Student: The target is phosphinothricin acetyltransferase from the Terrabacteria group. Its site combines a helix, neighboring loops and parts of several strands, and the binder is a nanobody.

Target sequence: MKYTFERLQKQHWPEVKEIYEMGIETEIATFETKAPSWEIWSATHDLICRLVALEVETNEVLGWAAISPVSNRAVYDGVGETSIYIRGDIRGQGLGTALLKELIAVTEKEGYWMLQAGIFPENRNSIKIHEGAGFRKVGTRERIGQLNGVWRDVELFERRSDVAGV

Starting nanobody: QVQLQESGGGLVQAGGSLRLSCAASGTNFTYIFEGWYRQAPGKERELVAGITRRGTTDYADSVKGRFTISRDNAKNTVYLQMNSLKPEDTAVYYCAVVNVDVGPPTEYYLYWGQGTQVTVSS

Modelled complex:
């Protein structure tokens, strides 16, 4: 299987949304219960630091990754929160880590000095992907929120860039 | 609560120029994203130009080289300079901004202006 990475654009949205919806259905990937519209998604994620992985022969979207700003405060301008989703039939092939590493490279060029991820402990694949890309576990937020009436722990991971904000 | 007021729309002949302004009022002066959108009759609303707090800009292909988004932080105002206007640019133009509510979970709020009509005659 061969893939390439490109900037996520509106034309990719139907497939990106399907992958996002599959992640939402697992109930281990996000607190979101419904995918947003393209309008909302595009306005709430970094304009440059947004990627799709495309299968070379079919041009199908295999996964996507992006970052969102974490705060209105300017002192945190270089801090982003990661989102990464891999199509369910592609798991276990190293694509997630490769996509996250490409996202990191793009974010460093854009001046992001810190990436953060809040990951449900049950989402072992996402934890492996982030640790494989150099994130460290900061801690566990115990029963910090509810998803469909069920209290969830969130593990906080982060990666400080060695090249941006130095 | 964020309130957005667009101005600068109107009727203009093809080849002309207009400058749209969007003044924001309220307690939050720092937005992670500010954008101009447009909606022509029978079409979906589309992003025309966006600017992030970090200064990164993006433009729809149909307006690149003709339109420029800019921001004046002291006035809390975002502008869209529209040059070389075409009849295809006729639409209602909306300003929009995004705030972040920090917390678990982080939440994003997209606020819209009322819109201003731009009509480009041939």
């Amino acid at each position: 299987m061969k893939y390439t990475f490109e900037r996520l654009q509106k034309q990719h949205w139907p497939e990106v949304k399907e992958i996002y919806e599959m992640g939402i259905e697992t109930e281990i990937a996000t607190f979101e219960t419904k995918a947003p519209s393209w309008e909302i998604w595009s306005a709430t994620h970094d304009l440059i630091c947004r990627l799709v992985a495309l299968e070379v022969e079919t041009n199908e979207v295999l996964g996507w990754a992006a970052i969102s700003p974490v705060s209105n405060r300017a002192v945190y301008d270089g801090v982003g929160e990661t989102s990464i989703y891999i199509r369910g039939d592609i798991r276990g092939q190293g694509l997630g880590t490769a996509l996250l590493k490409e996202l990191i490279a793009v974010t460093e060029k854009e001046g992001y000095w810190m990436l953060q991820a809040g990951i449900f402990p049950e989402n072992r694949n996402s934890i492996k992907i982030h640790e494989g890309a150099g994130f460290r576990k900061v801690g566990t937020r115990e029963r910090i929120g509810q998803l469909n009436g069920v209290w969830r722990d969130v593990e906080l991971f982060e990666r400080r860039s060695d090249v941006a904000g130095v | 609560q964020v309130q957005l007021q667009e101005s600068g729309g109107g009727l203009v002949q093809a080849g002309g120029s207009l400058r749209l302004s969007c003044a924001a009022s309220g307690t939050n002066f720092t937005y992670i994203f500010e954008g101009w959108y447009r909606q022509a009759p029978g079409k979906e609303r589309e992003l025309v130009a966006g600017i992030t707090r970090r200064g990164t800009t993006d433009y729809a292909d149909s307006v690149k080289g003709r339109f420029t988004i800019s921001r004046d932080n002291a006035k809390n105002t975002v502008y869209l300079q529209m040059n070389s206007l075409k009849p295809e640019d006729t639409a209602v133009y909306y300003c929009a901004v995004v705030n972040v509510d920090v917390g678990p979970p982080t939440e994003y709020y997209l606020y819209w202006g009322q819109g201003t009509q731009v009509t480009v005659s041939s």

How do they meet?

Tutor: All structures and binding outcomes here come from computation, not experiment. Numbering runs sequentially along each chain, without an antibody scheme. The binder's CDR1 and CDR2 loops meet at target L47, and CDR2 forms salt bridges with target R7 and D77. CDR3 covers the target's helix around A43 and its stretch from S68 to N72.

Student: The first candidate combines G50K, D58M and Y108L. Binder G50 grazes target L47, D58 pairs with target R7 and touches L47, and Y108 contacts target T44, S68 and the P69 backbone. What happens?

Tutor: It is predicted to be severely damaging. No reliable binding arrangement emerges, so there are no new contacts to inspect, and no single swap can be blamed.

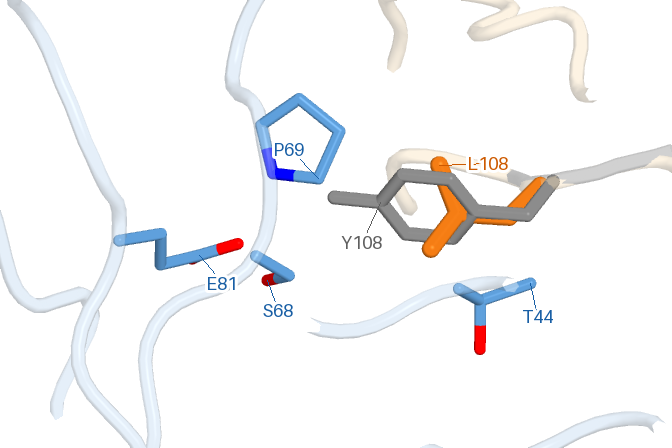
Y108L near target T44, S68 and P69, with the old side chain gray, the new one orange and target residues blue. Only one of the repeated predictions is pictured each time, with dashes for its possible hydrogen bonds; the discussion ignores those that don't recur across predictions.

Student: What about G50N alone, at the glycine grazing target L47?

Tutor: It ranks far below the start. The asparagine rests against L47, but binder F33 loses that leucine, R45 loses its salt bridge to target E39, and R53 its bond to the target S71 backbone. Probably there is little room for a side chain here.

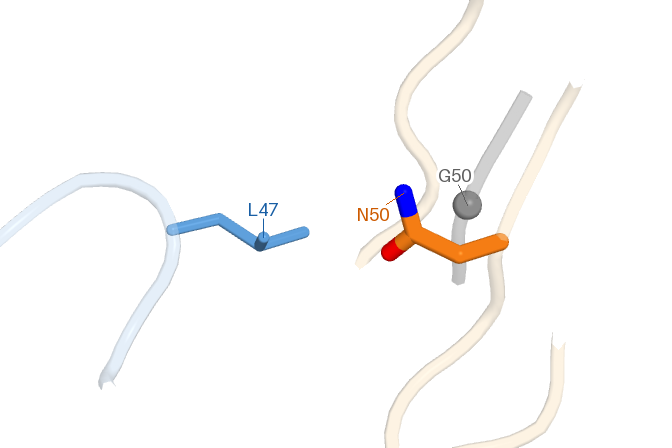
G50N beside target L47.

Student: And R54Y with Y108F? Binder R54 bonds to the target backbone at D77 and E110 and touches Y112. Binder Y108 meets target T44, S68 and P69.

Tutor: The pair is much less likely to bind, by the model. Without a dependable structure, contacts cannot explain why or separate the swaps. The start remains the best design so far.

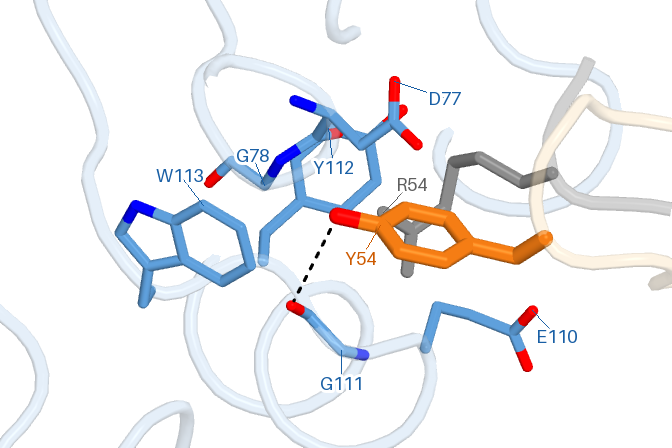
R54Y near target D77, E110 and Y112.

Student: D58Y replaces the aspartate that pairs with target R7 and touches L47. How does it fare?

Tutor: It is a poorer predicted binder. Tyrosine keeps the L47 contact but cannot form the salt bridge, which suggests that the negative charge matters more here than added bulk.

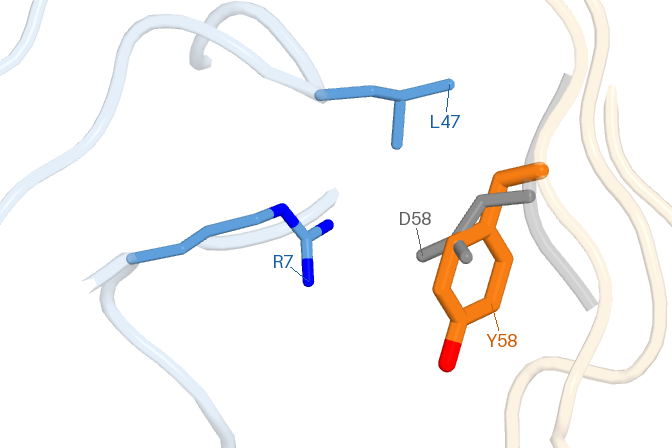
D58Y with target R7 and L47.

Student: What does T52N do, where the CDR2 threonine lies against target L47?

Tutor: It is predicted to be advantageous, and becomes part of the best design so far. Asparagine trades that packing for a hydrogen bond to target D46. Its amide reaches farther than threonine's hydroxyl, which may suit this acidic neighbor.

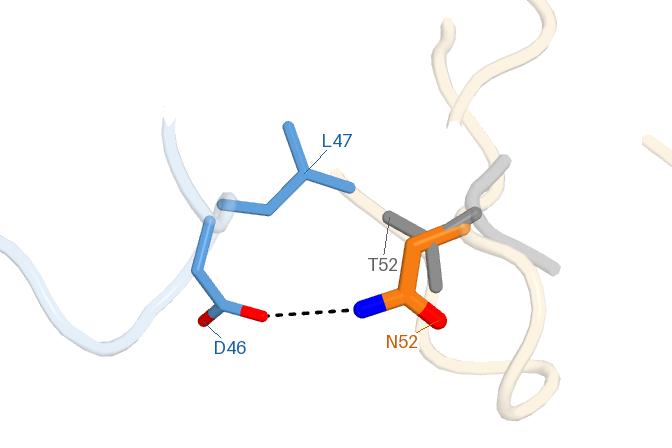
T52N with target D46 and L47.

Student: Next come Y31T, R53W and V98H. Binder Y31 brushes target N72, R53 bonds to the N72 backbone and pairs with target D77, and V98 touches target A43.

Tutor: Together they are predicted to destabilize the complex greatly, and are dropped. The nanobody has no convincing placement. Losing a charge pair while enlarging a small contact residue could contribute, but the effects cannot be separated.

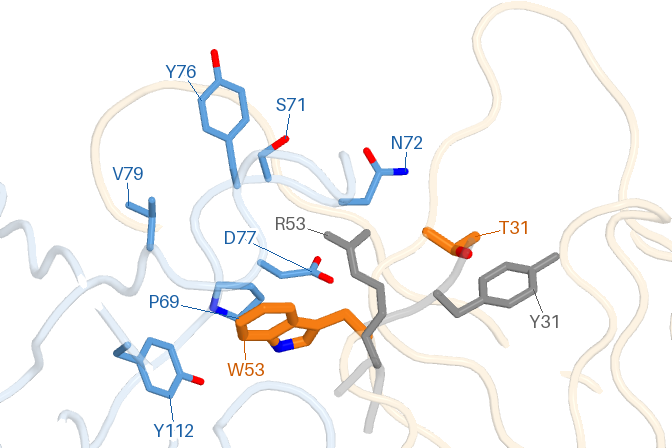
R53W and Y31T near target S71, N72 and D77.

Student: How about V102W, P104T and Y108F, all in CDR3? V102 touches target S71, P104 touches target I144, and Y108 rests on target T44 and S68 while bonding to the P69 backbone.

Tutor: This candidate ranks higher and becomes the best design so far. W102 spreads across target V70, S71, Y76 and V79. T104 keeps I144 and hydrogen-bonds to target R141, while F108 keeps its packing without the hydroxyl's bond. Binder T106 gains a bond to target E81, though N52 loses its bond to target D46. Broader nonpolar coverage and new polar contacts plausibly share the credit.

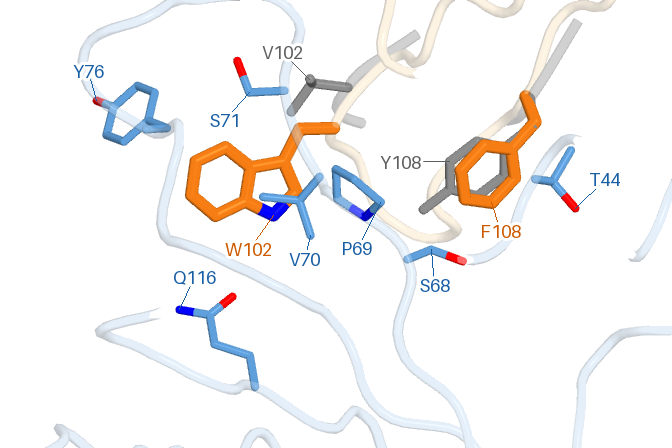
Y108F and V102W with target T44, S68, V70, S71 and Y76.

Student: Then F33N, R53W and R54Y? Binder F33 sits on target A43 and L47, R53 engages target D77 and the S71 backbone, and R54 touches target G111 and bonds to the D77 and E110 backbones.

Tutor: They are predicted to be tolerated, without gain, and are not kept. N33 bonds to the target backbone at S42, H45 and L47. W53 lies against target D77 and Y112, bonding to the latter, and Y54 against target E110 and G111. These contacts may offset the lost arginine interactions.

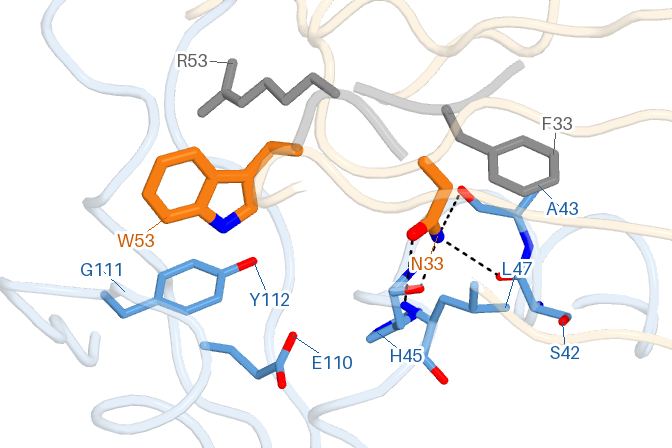
R53W and F33N with target S42, H45, L47, G111 and Y112.

Student: What of Y31F, at the CDR1 tyrosine that brushes target N72?

Tutor: The ranking is essentially unchanged, so tyrosine stays. Phenylalanine finds no consistent partner, and binder W102 loses target S71. The hydroxyl seems to contribute little.

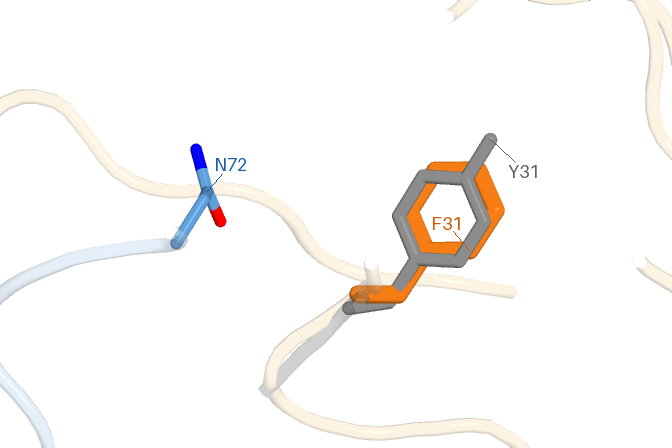
Y31F near target N72.

Student: Suppose F33N comes with N99H. Binder F33 covers target A43 and L47, while N99 only just reaches target N72.

Tutor: That is less likely to bind, by the model, and is set aside. N33 again makes its backbone bonds and H99 bonds to N72, but binder R54 loses its bonds to target D77 and E110. New hydrogen bonds need not be a net gain, perhaps because polar groups must give up water to form them.

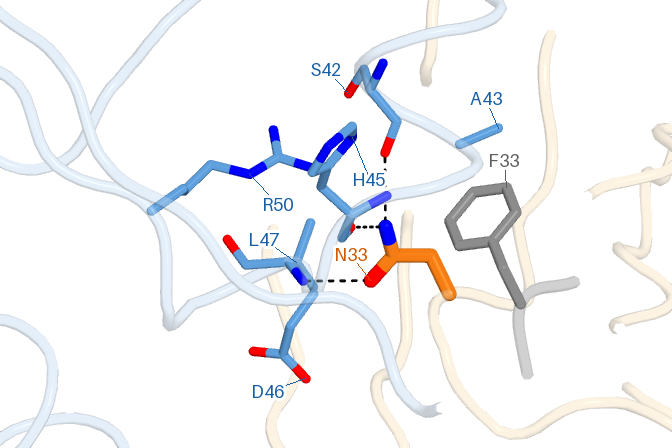
F33N among target S42, A43, H45, D46 and L47.

Student: T106P changes the CDR3 threonine that hydrogen-bonds to target E81. What follows?

Tutor: A far poorer predicted binder. Proline only skims target E32 and I40, and the E81 bond is gone. Binder V100 also loses target V70 and S71, and W102 loses target Y76. Proline lacks a hydroxyl and restricts the backbone, so it probably reshapes the loop as well.

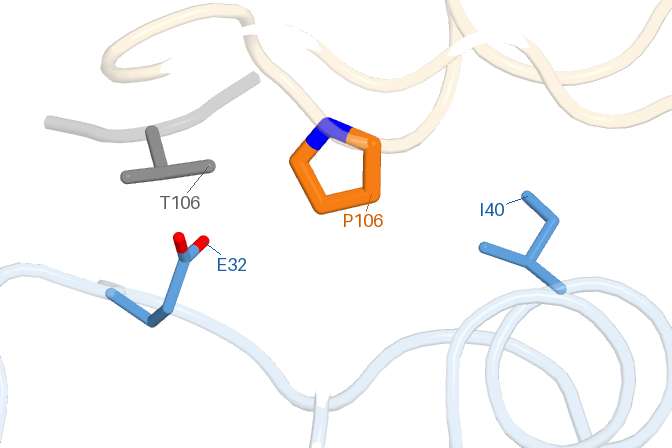
T106P near target E32 and I40, with the old binder overlaid on the new pose.

Student: And N52Q, V100I and W102P? Binder N52 touches target L47, V100 lies along target V70 to N72, and W102 covers target V70, S71, Y76 and V79.

Tutor: The candidate ranks about level with the best design so far, which stays. P102 has no lasting contact, and binder T106 loses its bond to target E81. However, Q52 bonds to target D46 and I100 adds target P69, so gains may balance losses.

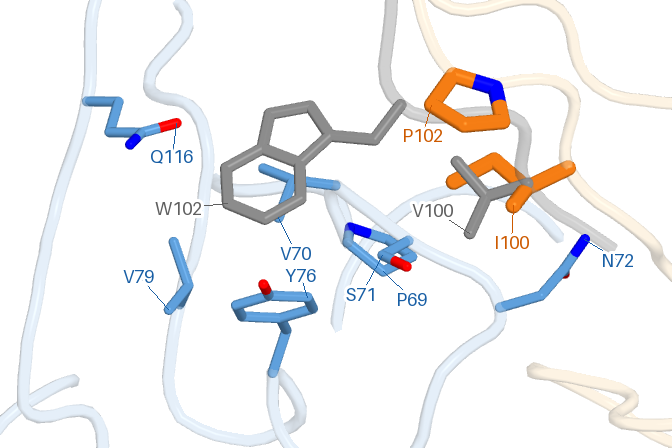
V100I and W102P with target P69, V70, S71, N72, Y76 and V79.

Student: What about N52T, D58N and V98S? Binder N52 and D58 both touch target L47, D58 pairs with target R7, and V98 meets target A43.

Tutor: The set is predicted to be strongly damaging, and yields no trustworthy structure. Neutralizing position 58 is a reasonable suspect, given D58Y, but the other swaps may contribute.

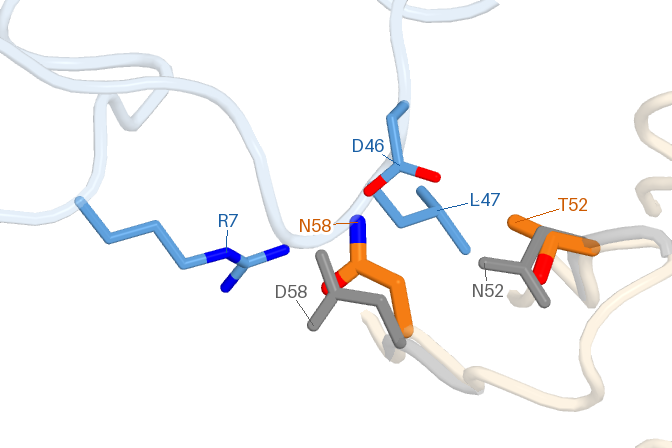
D58N and N52T near target R7, D46 and L47, with the variant overlaid on the earlier design's pose.

Student: Now T30R and L110F. Binder T30 scarcely reaches target N72, and L110 now only grazes target I40.

Tutor: They are predicted to stabilize the complex, and both join the best design so far. R30 bonds to the N72 backbone, touches target A74 and forms a salt bridge with target D77. F110 lies across the target helix at I40, A43 and T44. Binder Y37 gains a backbone bond to target E39 as R45 loses its salt bridge there, and binder V98 and W102 shed some packing. Both larger side chains appear to fill underused space, though their shares are unknown.

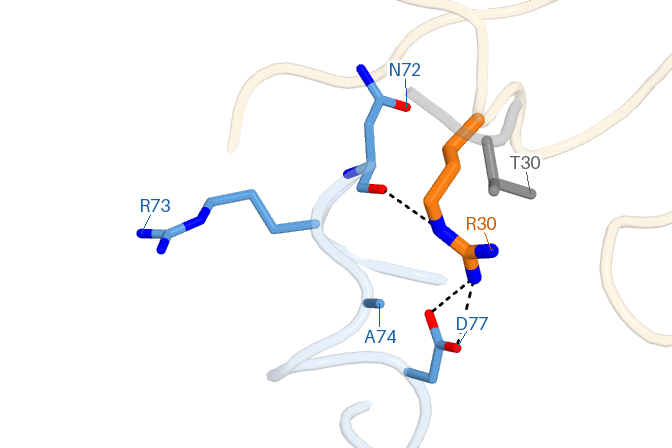
T30R with target N72, A74 and D77.

Student: How do I32V, T104S and F108Y fare? Binder I32 touches target P69, T104 bonds to target R141 and touches I144 and V154, and F108 rests on target T44 and S68.

Tutor: They rank lower. V32 keeps P69 and adds target N72. S104 keeps the R141 bond but loses V154, while Y108 regains the P69 backbone bond but loses S68. Binder Y37 also loses its bond to target E39. Thinner packing may be the cost.

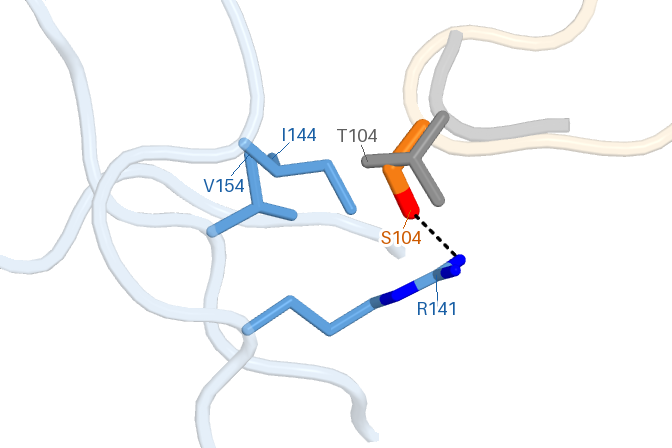
T104S with target R141, I144 and V154.

Student: And W102F with T104L? Binder W102 covers target V70, Y76 and V79, and T104 engages target R141, I144 and V154.

Tutor: This pair is predicted to destabilize the complex. F102 reaches just target V70 and S71, and L104 hardly meets R141 or I144. Binder P105 loses target F31 too. The smaller ring and the missing hydroxyl could both matter.

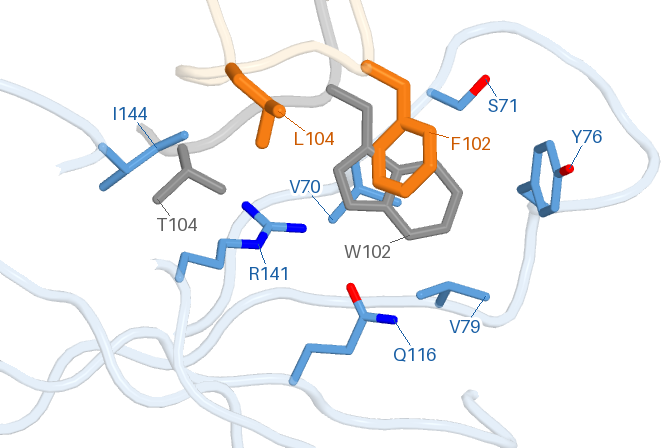
W102F and T104L with target V70, Y76, V79, R141 and I144.

Student: Binder Y31 still brushes target N72. What does Y31F do now that arginine is its neighbor?

Tutor: It is predicted to be tolerated, with no real change, and is not adopted. Phenylalanine again makes no persistent contact, suggesting a peripheral position.

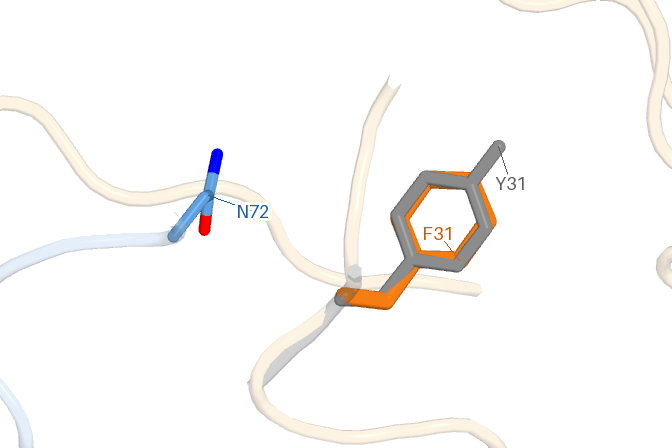
Y31F beside target N72.

Student: Which design is best overall?

Tutor: The one carrying T30R, T52N, V102W, P104T, Y108F and L110F. It is a far better predicted binder than the start, with a confidently modelled interface.

Final sequence: QVQLQESGGGLVQAGGSLRLSCAASGTNFRYIFEGWYRQAPGKERELVAGINRRGTTDYADSVKGRFTISRDNAKNTVYLQMNSLKPEDTAVYYCAVVNVDWGTPTEFYFYWGQGTQVTVSS

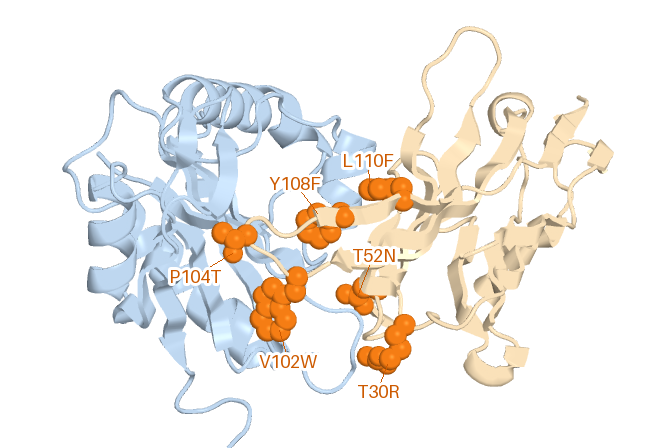
The whole final complex, with the target pale blue, the binder pale orange and side chains that differ from the start as orange spheres.

Student: So what does this target want from a binder?

Tutor: The predictions favor aromatic side chains at binder 33, 108 and 110, covering the target from I40 to L47. They favor complementary charges, with aspartate at 58 facing target R7 and arginines at 30 and 53 facing target D77, and an amide at 52 beside target D46 and L47. In CDR3, they favor tryptophan at 102 over target V70, Y76 and V79, and threonines at 104 and 106 bonding to target R141 and E81. Several of these preferences come from grouped swaps, and binder 33, 53 and 102 accept other residues in some combinations.

The predictions argue against enlarging binder G50, removing the charge at 58, placing proline at 106, or assuming that an extra hydrogen bond will repay lost packing.